Design review of a minibinder against a Larkinella DUF4177 domain-containing protein

A tryptophan in a loop is the most distinctive residue of this site on the DUF4177 domain-containing protein from Larkinella. Around it lie arginines, lysines and glutamates, and facing it is a helical minibinder of 64 residues. The effects described here are judged at the interface of computed structures, and neither structures nor outcomes are measured.

Target sequence: MMKILSTLFFLFVLTTNATAQLMVNRVDVNSLDVQYCQLVGEYRTWGTKAKVYIDYGQANFQRAAYWELRGIDSLGNYTKRFNTVMQAVNYVEKTGWEVVSFQIMQAPRRSYNRFIYLMRKKQRP

Starting binder: MDLKKLTELLDQMDGTTDPKIAFIYYRQIKQLLEDNGFGEVAEAFADDMESYMDFEELEKALNN

This is the structural model for those sequences.
Amino acid sequence: MMKILSTLFFLFVLTTNATAQLMVNRVDVNSLDVQYCQLVGEYRTWGTKAKVYIDYGQANFQRAAYWELRGIDSLGNYTKRFNTVMQAVNYVEKTGWEVVSFQIMQAPRRSYNRFIYLMRKKQRP
Amino acid sequence: MDLKKLTELLDQMDGTTDPKIAFIYYRQIKQLLEDNGFGEVAEAFADDMESYMDFEELEKALNN
Repeated sequence: MMKILSTLFFLFVLTTNATAQLMVNRVDVNSLDVQYCQLVGEYRTWGTKAKVYIDYGQANFQRAAYWELRGIDSLGNYTKRFNTVMQAVNYVEKTGWEVVSFQIMQAPRRSYNRFIYLMRKKQRP
Repeated sequence: MDLKKLTELLDQMDGTTDPKIAFIYYRQIKQLLEDNGFGEVAEAFADDMESYMDFEELEKALNN
């Protein structure tokens, strides 16, 4: 009995680790044949949170709001917004991506900066 | 709808650095949109602003 329970627990742990998803507007980016994505984070000078988008190469005919990244909330739904851009970067890293490069763009007529991370899918052993 | 008033509120919200002041203007803009029959626009505005603001935290801050 103890060996069977330990085997089932180990298999359960393996399956949960293998199912990490990166959901953007009901699309799991990790299920796509893409090697790069761009994470774009925005702050407003009056804001208390960061707005975050993912560009994985999706068609540009959709509203930009459909590119917003959401985290997992306490109920397991993809509805949680991020307090900081780095919180989102760390979230995406845990779903199997690494940062390749970073740049900051300042909007000339707006009180905000864009933080742009090029992300690359991690190599598996 | 009074586009001059909407524009003035948006300019005032974008011109502050205080999250509490910005939240006050946000509520006024949302109410103006709702009062003028633009409920769907008001909800889209609220969804967009929620990405930059913690509404619950700011409500608490204004009540203290």

Mutations are always in the binder, and the residues they contact are the target's unless stated otherwise. Each step is made on the working design, the best so far, and compared with it.

The first step is Pro19→Arg + Ala22→Gly + Glu50→Arg + Leu58→Arg. Pro19 and Ala22 rest against the target's Trp46, with Pro19 also touching Thr48. Glu50 pairs with Arg81 and makes a backbone hydrogen bond to Lys49, while Leu58 has no steady contact. The set seems to hurt predicted binding badly, leaving no reliable pose. An arginine facing Arg81 could be repelled, but no single mutation can be blamed.

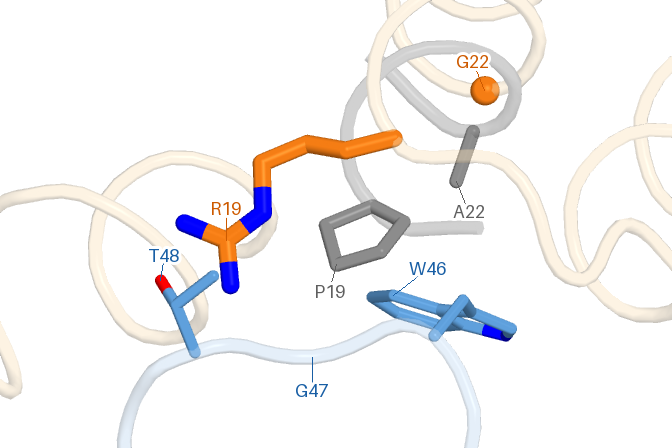
Pro19→Arg and Ala22→Gly overlaid near target Trp46, Gly47 and Thr48, with old side chains gray, new ones orange and target residues blue. In every panel, a dashed line is a polar contact in that particular model; the text follows the consensus of the predictions, so the two can differ.

Next comes Pro19→Ser + Asp47→Gln + Asp48→Leu + Tyr52→Glu. Besides the proline, this replaces Asp47, which forms salt bridges with Arg70 and Arg81, and Asp48, which forms one with Lys51. Tyr52 lies against Arg44, Trp46 and Lys51 and hydrogen-bonds to Glu42. The variant is predicted to bind far worse, and its placement is uncertain. Losing the aspartates' charges and the aromatic ring together probably removes too much.

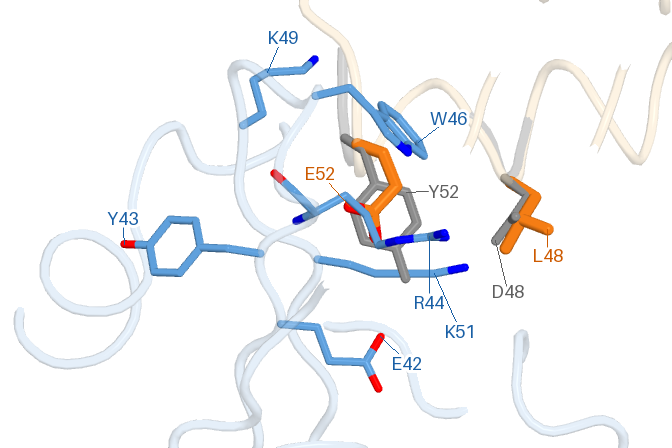
Tyr52→Glu and Asp48→Leu overlaid near target Glu42, Arg44, Trp46 and Lys51.

Ser51→Asp changes a serine that touches Lys51 and hydrogen-bonds to Glu68 and Arg81. The binder's modelled hold loosens sharply, and no dependable pose emerges. Despite the positive charges nearby, a carboxylate here may sit too close to the target's Glu68.

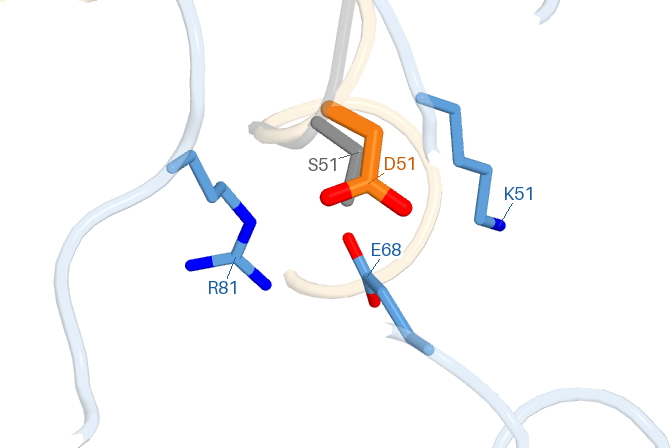
Ser51→Asp overlaid near target Lys51, Glu68 and Arg81.

Asp54→Asn removes the charge from a loop residue whose backbone hydrogen-bonds to Thr48. With it in place, the target is predicted to be engaged less well than by the working design. The asparagine keeps no steady contact. The lost bond came from the backbone, so the effect may be indirect, through the loop's shape or weaker attraction to a basic surface.

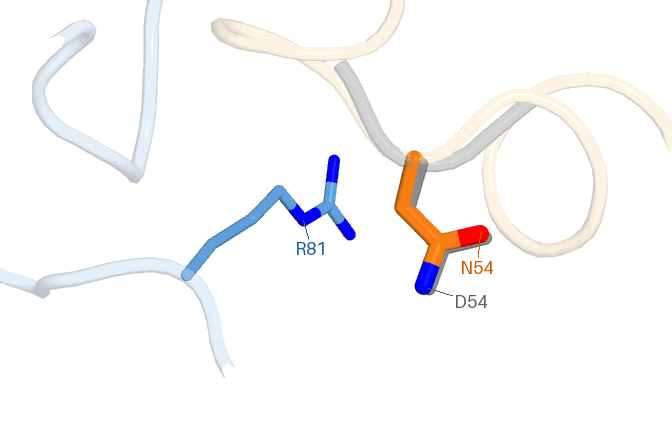
Asp54→Asn with target Arg81, the old binder overlaid on the new pose.

Met53→Tyr replaces a methionine that leans on Trp46 and bonds through its backbone to Lys49. The computed grip is far looser than before, with no convincing arrangement of the chains. A rigid ring may not fit where a flexible side chain can mold itself to the tryptophan.

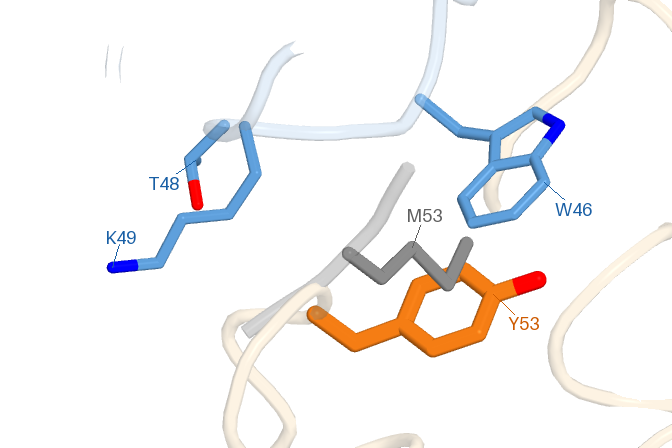
Met53→Tyr with target Trp46, Thr48 and Lys49.

Pro19→Arg is now tried alone, at the position touching Trp46 and Thr48. So edited, the binder is expected to bind more strongly, and this becomes the working design. Arg19 still lies against Trp46, and arginine's flat, charged end is well suited to an aromatic ring. The binder's Met13 gains packing and a backbone hydrogen bond with Trp46, and its Asp14 gains a backbone bond to Ser111, while the backbone bonds from its Met53 and Asp54 disappear. The benefit may therefore come partly from better seating of the first helix.

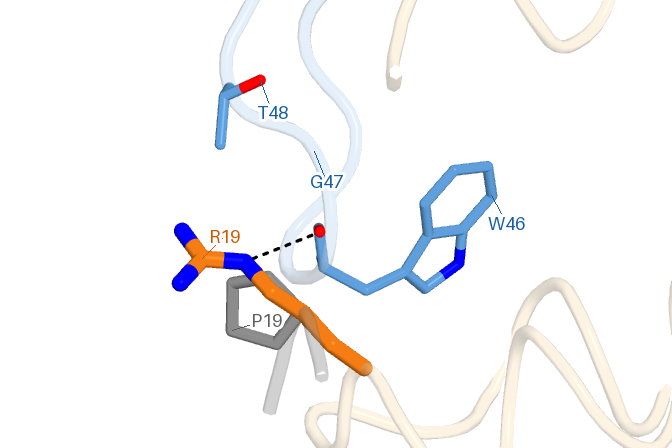
Pro19→Arg with target Trp46, Gly47 and Thr48.

Ala22→Ser adds a hydroxyl to the small side chain that meets Trp46. It seems to hurt predicted binding severely, and the binder finds no settled position. A polar group pressed against the ring probably gives up water without gaining a partner.

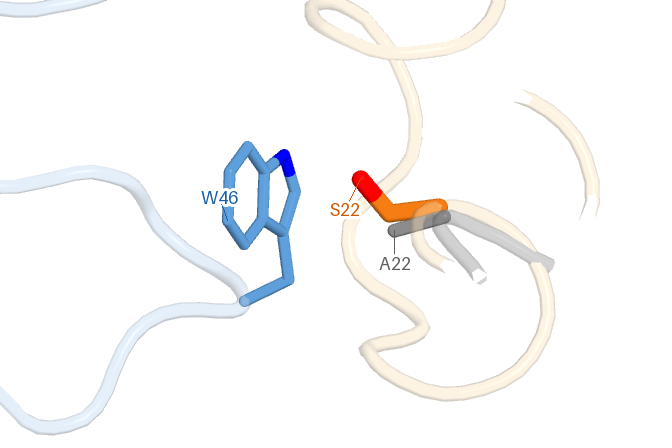
Ala22→Ser overlaid beside target Trp46.

The following step is Thr17→Gln + Arg19→Trp + Asp48→Glu + Met53→Leu. Thr17 grazes Thr45 and Trp46, Arg19 lies on Trp46, Asp48 pairs with Lys51, and Met53 now covers Trp46, Gly47 and Thr48. This variant is predicted to bind much worse. Gln17 and Trp19 only brush the target, and Leu53 keeps Trp46 but leaves Gly47 and Thr48. Glu48 reaches Arg44 and Arg110 as well as Lys51, but approaches the like-charged Glu42. The binder's Met13 and Asp14 lose hydrogen bonds to Trp46 and Ser111, respectively. The added salt bridges apparently cannot offset a poorer fit, though the mutations' shares cannot be separated.

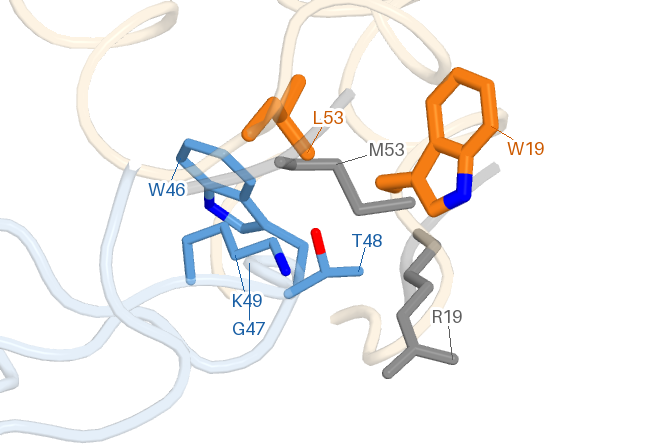
Met53→Leu and Arg19→Trp with target Trp46, Gly47, Thr48 and Lys49.

Ser51→Asp returns, this time alongside Arg19, with the serine still bonded to Glu68 and Arg81. The predicted hold again loosens greatly, and the pose is unresolved. Arg19 evidently does not compensate for the suspected repulsion from Glu68.

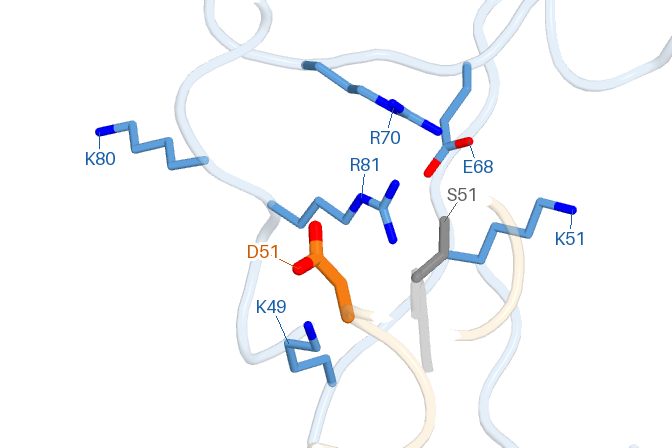
Ser51→Asp overlaid near target Lys49, Lys51, Glu68, Arg70 and Arg81.

Tyr52→Phe removes the hydroxyl that bonds to Glu42 from a ring nestled among Tyr43, Arg44, Trp46 and Lys51. In the model, the target is engaged less well than by the working design. Phe52 keeps the packing and the backbone bonds to Thr48 and Lys49, but loses the bond to Glu42, the likeliest cause. Elsewhere in the binder, Asp14 trades hydrogen bonds with Ser111 for a salt bridge with Arg110, and Arg19 slips off Trp46.

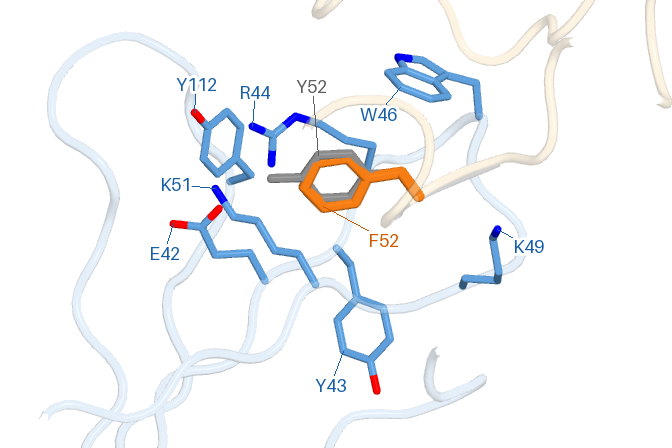
Tyr52→Phe with target Glu42, Tyr43, Arg44, Trp46 and Lys51.

Asp14→Glu + Thr16→Glu + Asp18→Asn + Asp54→Tyr centers on the end of the first helix. Asp14 pairs with Arg44, hydrogen-bonds to Ser111 and touches Tyr112, and the backbone of Thr16 bonds to Thr45. Asp18 and Asp54 only skim Trp46 and Lys49, respectively. The predicted grip is much looser, with no trustworthy pose. The longer Glu14 may overshoot its partners, but that change is not tested alone.

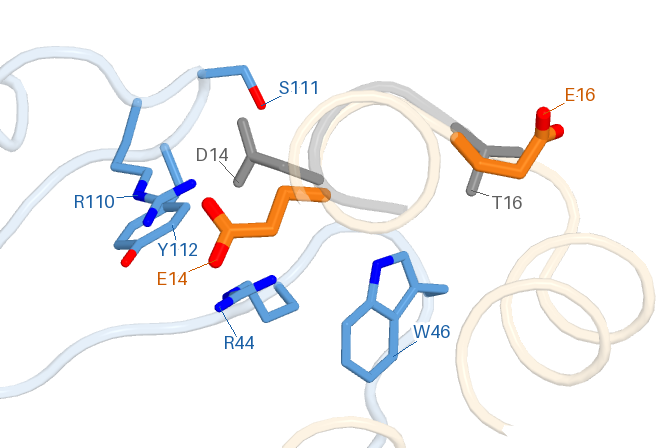
Asp14→Glu and Thr16→Glu overlaid near target Arg44, Trp46, Arg110, Ser111 and Tyr112.

Another step combines Leu10→Val + Arg19→Gly + Met49→Leu + Ser51→Asp. Leu10 has no steady contact, Arg19 and Met49 both touch Trp46, and Ser51 bonds to Glu68 and Arg81. With these mutations the binder is expected to bind less strongly. The pose shifts, and Asp51 pairs with Lys49 and bonds to the backbone of Arg81, no longer contacting Glu68. That fits the idea that an acid is unwelcome in the original spot. Gly19 hardly reaches Trp46, and the binder's Leu49 and Met13 lose it, which probably contributes to the decline.

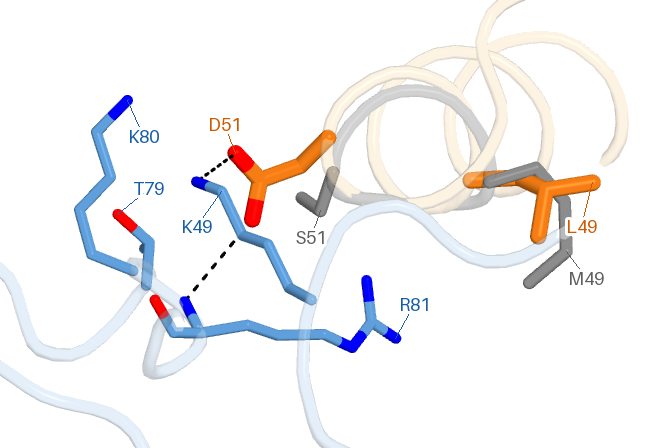
Ser51→Asp and Met49→Leu near target Lys49, Lys80 and Arg81, the old binder overlaid on the new pose.

Ala22→Tyr + Asp47→Tyr + Tyr52→Lys + Met53→Glu changes Ala22, Tyr52 and Met53, which all meet Trp46, along with Asp47, the partner of Arg70 and Arg81. The combination seems very harmful to predicted binding and yields no credible pose. Crowding at binder position 22, new charges beside the tryptophan and lost salt bridges are all plausible causes.

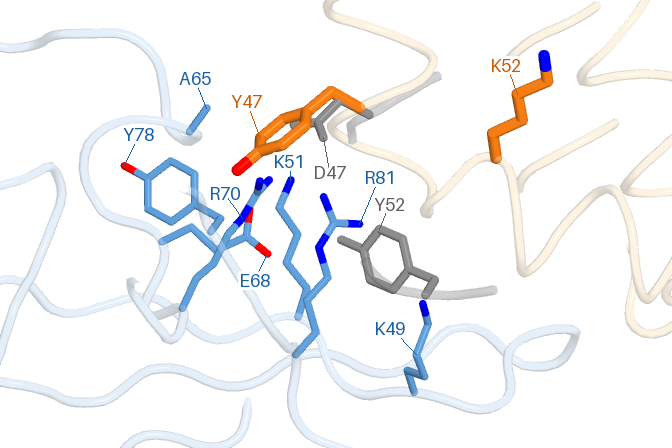
Tyr52→Lys and Asp47→Tyr overlaid near target Lys49, Lys51, Glu68, Arg70 and Arg81.

In Arg19→Leu + Tyr52→Leu + Asp54→Ser + Phe55→His, the old Arg19, Tyr52 and Phe55 all border Trp46, while Asp54 lightly touches Lys49. The variant is computed to bind far worse and cannot be placed with confidence. Leucine supplies neither the flat ring nor the hydroxyl of Tyr52, a likely loss, although the other mutations may matter too.

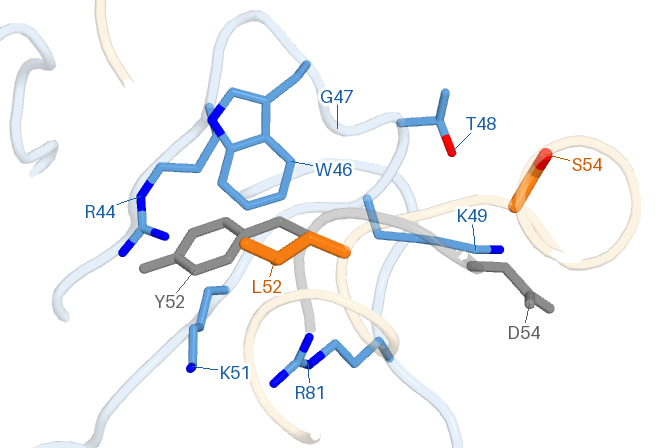
Tyr52→Leu and Asp54→Ser with target Arg44, Trp46, Lys49, Lys51 and Arg81.

Ser51→Ala removes the hydroxyl that bonds to Glu68 and Arg81. The modelled hold tightens, and the mutation joins Arg19 in the working design. Ala51 sits against Lys51 and Arg81 without those hydrogen bonds. They may have barely repaid the cost of burying a hydroxyl, whereas a methyl suits the nonpolar stems of these side chains. Alanine also tends to stabilize a helix.

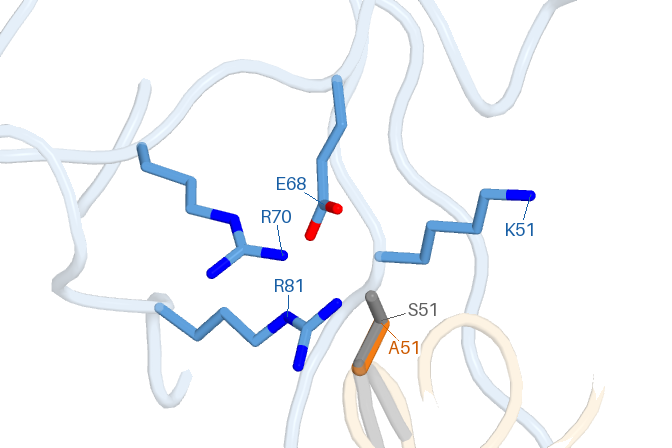
Ser51→Ala with target Lys51, Glu68, Arg70 and Arg81.

Thr17→Lys + Ile21→Thr + Glu34→Asn + Leu62→Ala lies mostly outside the interface. Thr17 rests on Thr45, and the others make no steady contact. With these in place, the target is predicted to be engaged better than by the working design, and all are kept. Lys17 only grazes Thr45 and Trp46, the other new residues stay clear, and the binder's Asp54 gains a salt bridge with Lys49. The contacts do not clearly explain the gain, and no one mutation can take credit.

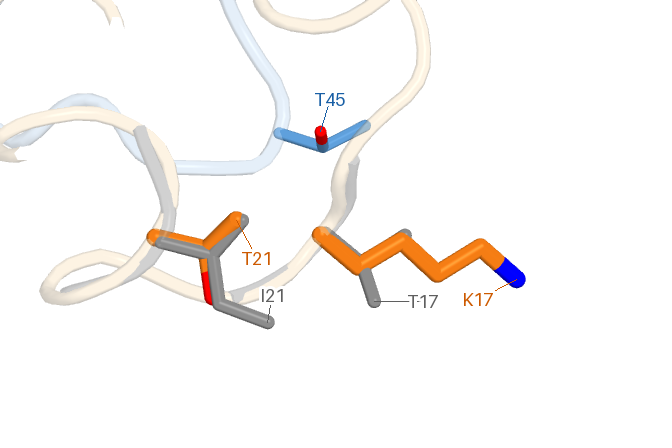
Thr17→Lys and Ile21→Thr with target Thr45.

The best design overall carries Thr17→Lys + Pro19→Arg + Ile21→Thr + Glu34→Asn + Ser51→Ala + Leu62→Ala. It is predicted to bind far better than the start, with a confidently modelled interface.

Final binder: MDLKKLTELLDQMDGTKDRKTAFIYYRQIKQLLNDNGFGEVAEAFADDMEAYMDFEELEKAANN

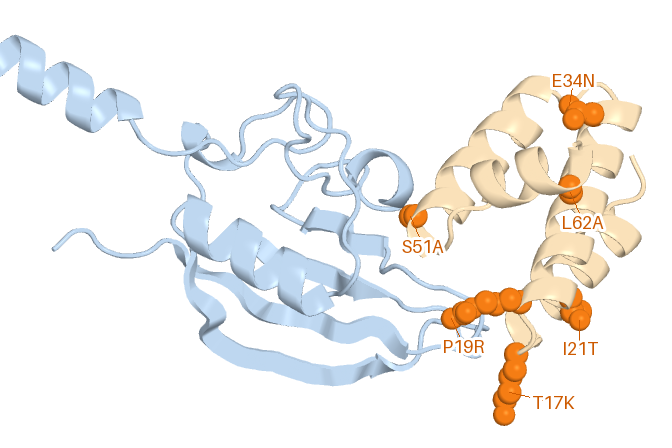
The whole final complex, with the target pale blue, the binder pale orange and side chains that differ from the start as orange spheres.

The predictions favor a binder that closely surrounds the target's Trp46, here with Met13, Arg19, Ala22, Tyr52, Met53 and Phe55. On the binder, they prefer arginine to proline at 19, a small nonpolar side chain at 22 and flexible methionine at 53. Position 52 does best with tyrosine, whose ring packs against the loop while its hydroxyl reaches the target's Glu42. Position 51 does best with alanine.

Around that core, the favored design places aspartates against the target's basic residues: Asp14 with Arg44, Asp47 with Arg70 and Arg81, Asp48 with Lys51, and Asp54 with Lys49. Only Asp54 is changed alone, so the case for the others is weaker. The predictions argue against an acid at binder position 51 near the target's Glu68, a hydroxyl at 22, a tyrosine at 53, and trading close fit around Trp46 for extra salt bridges.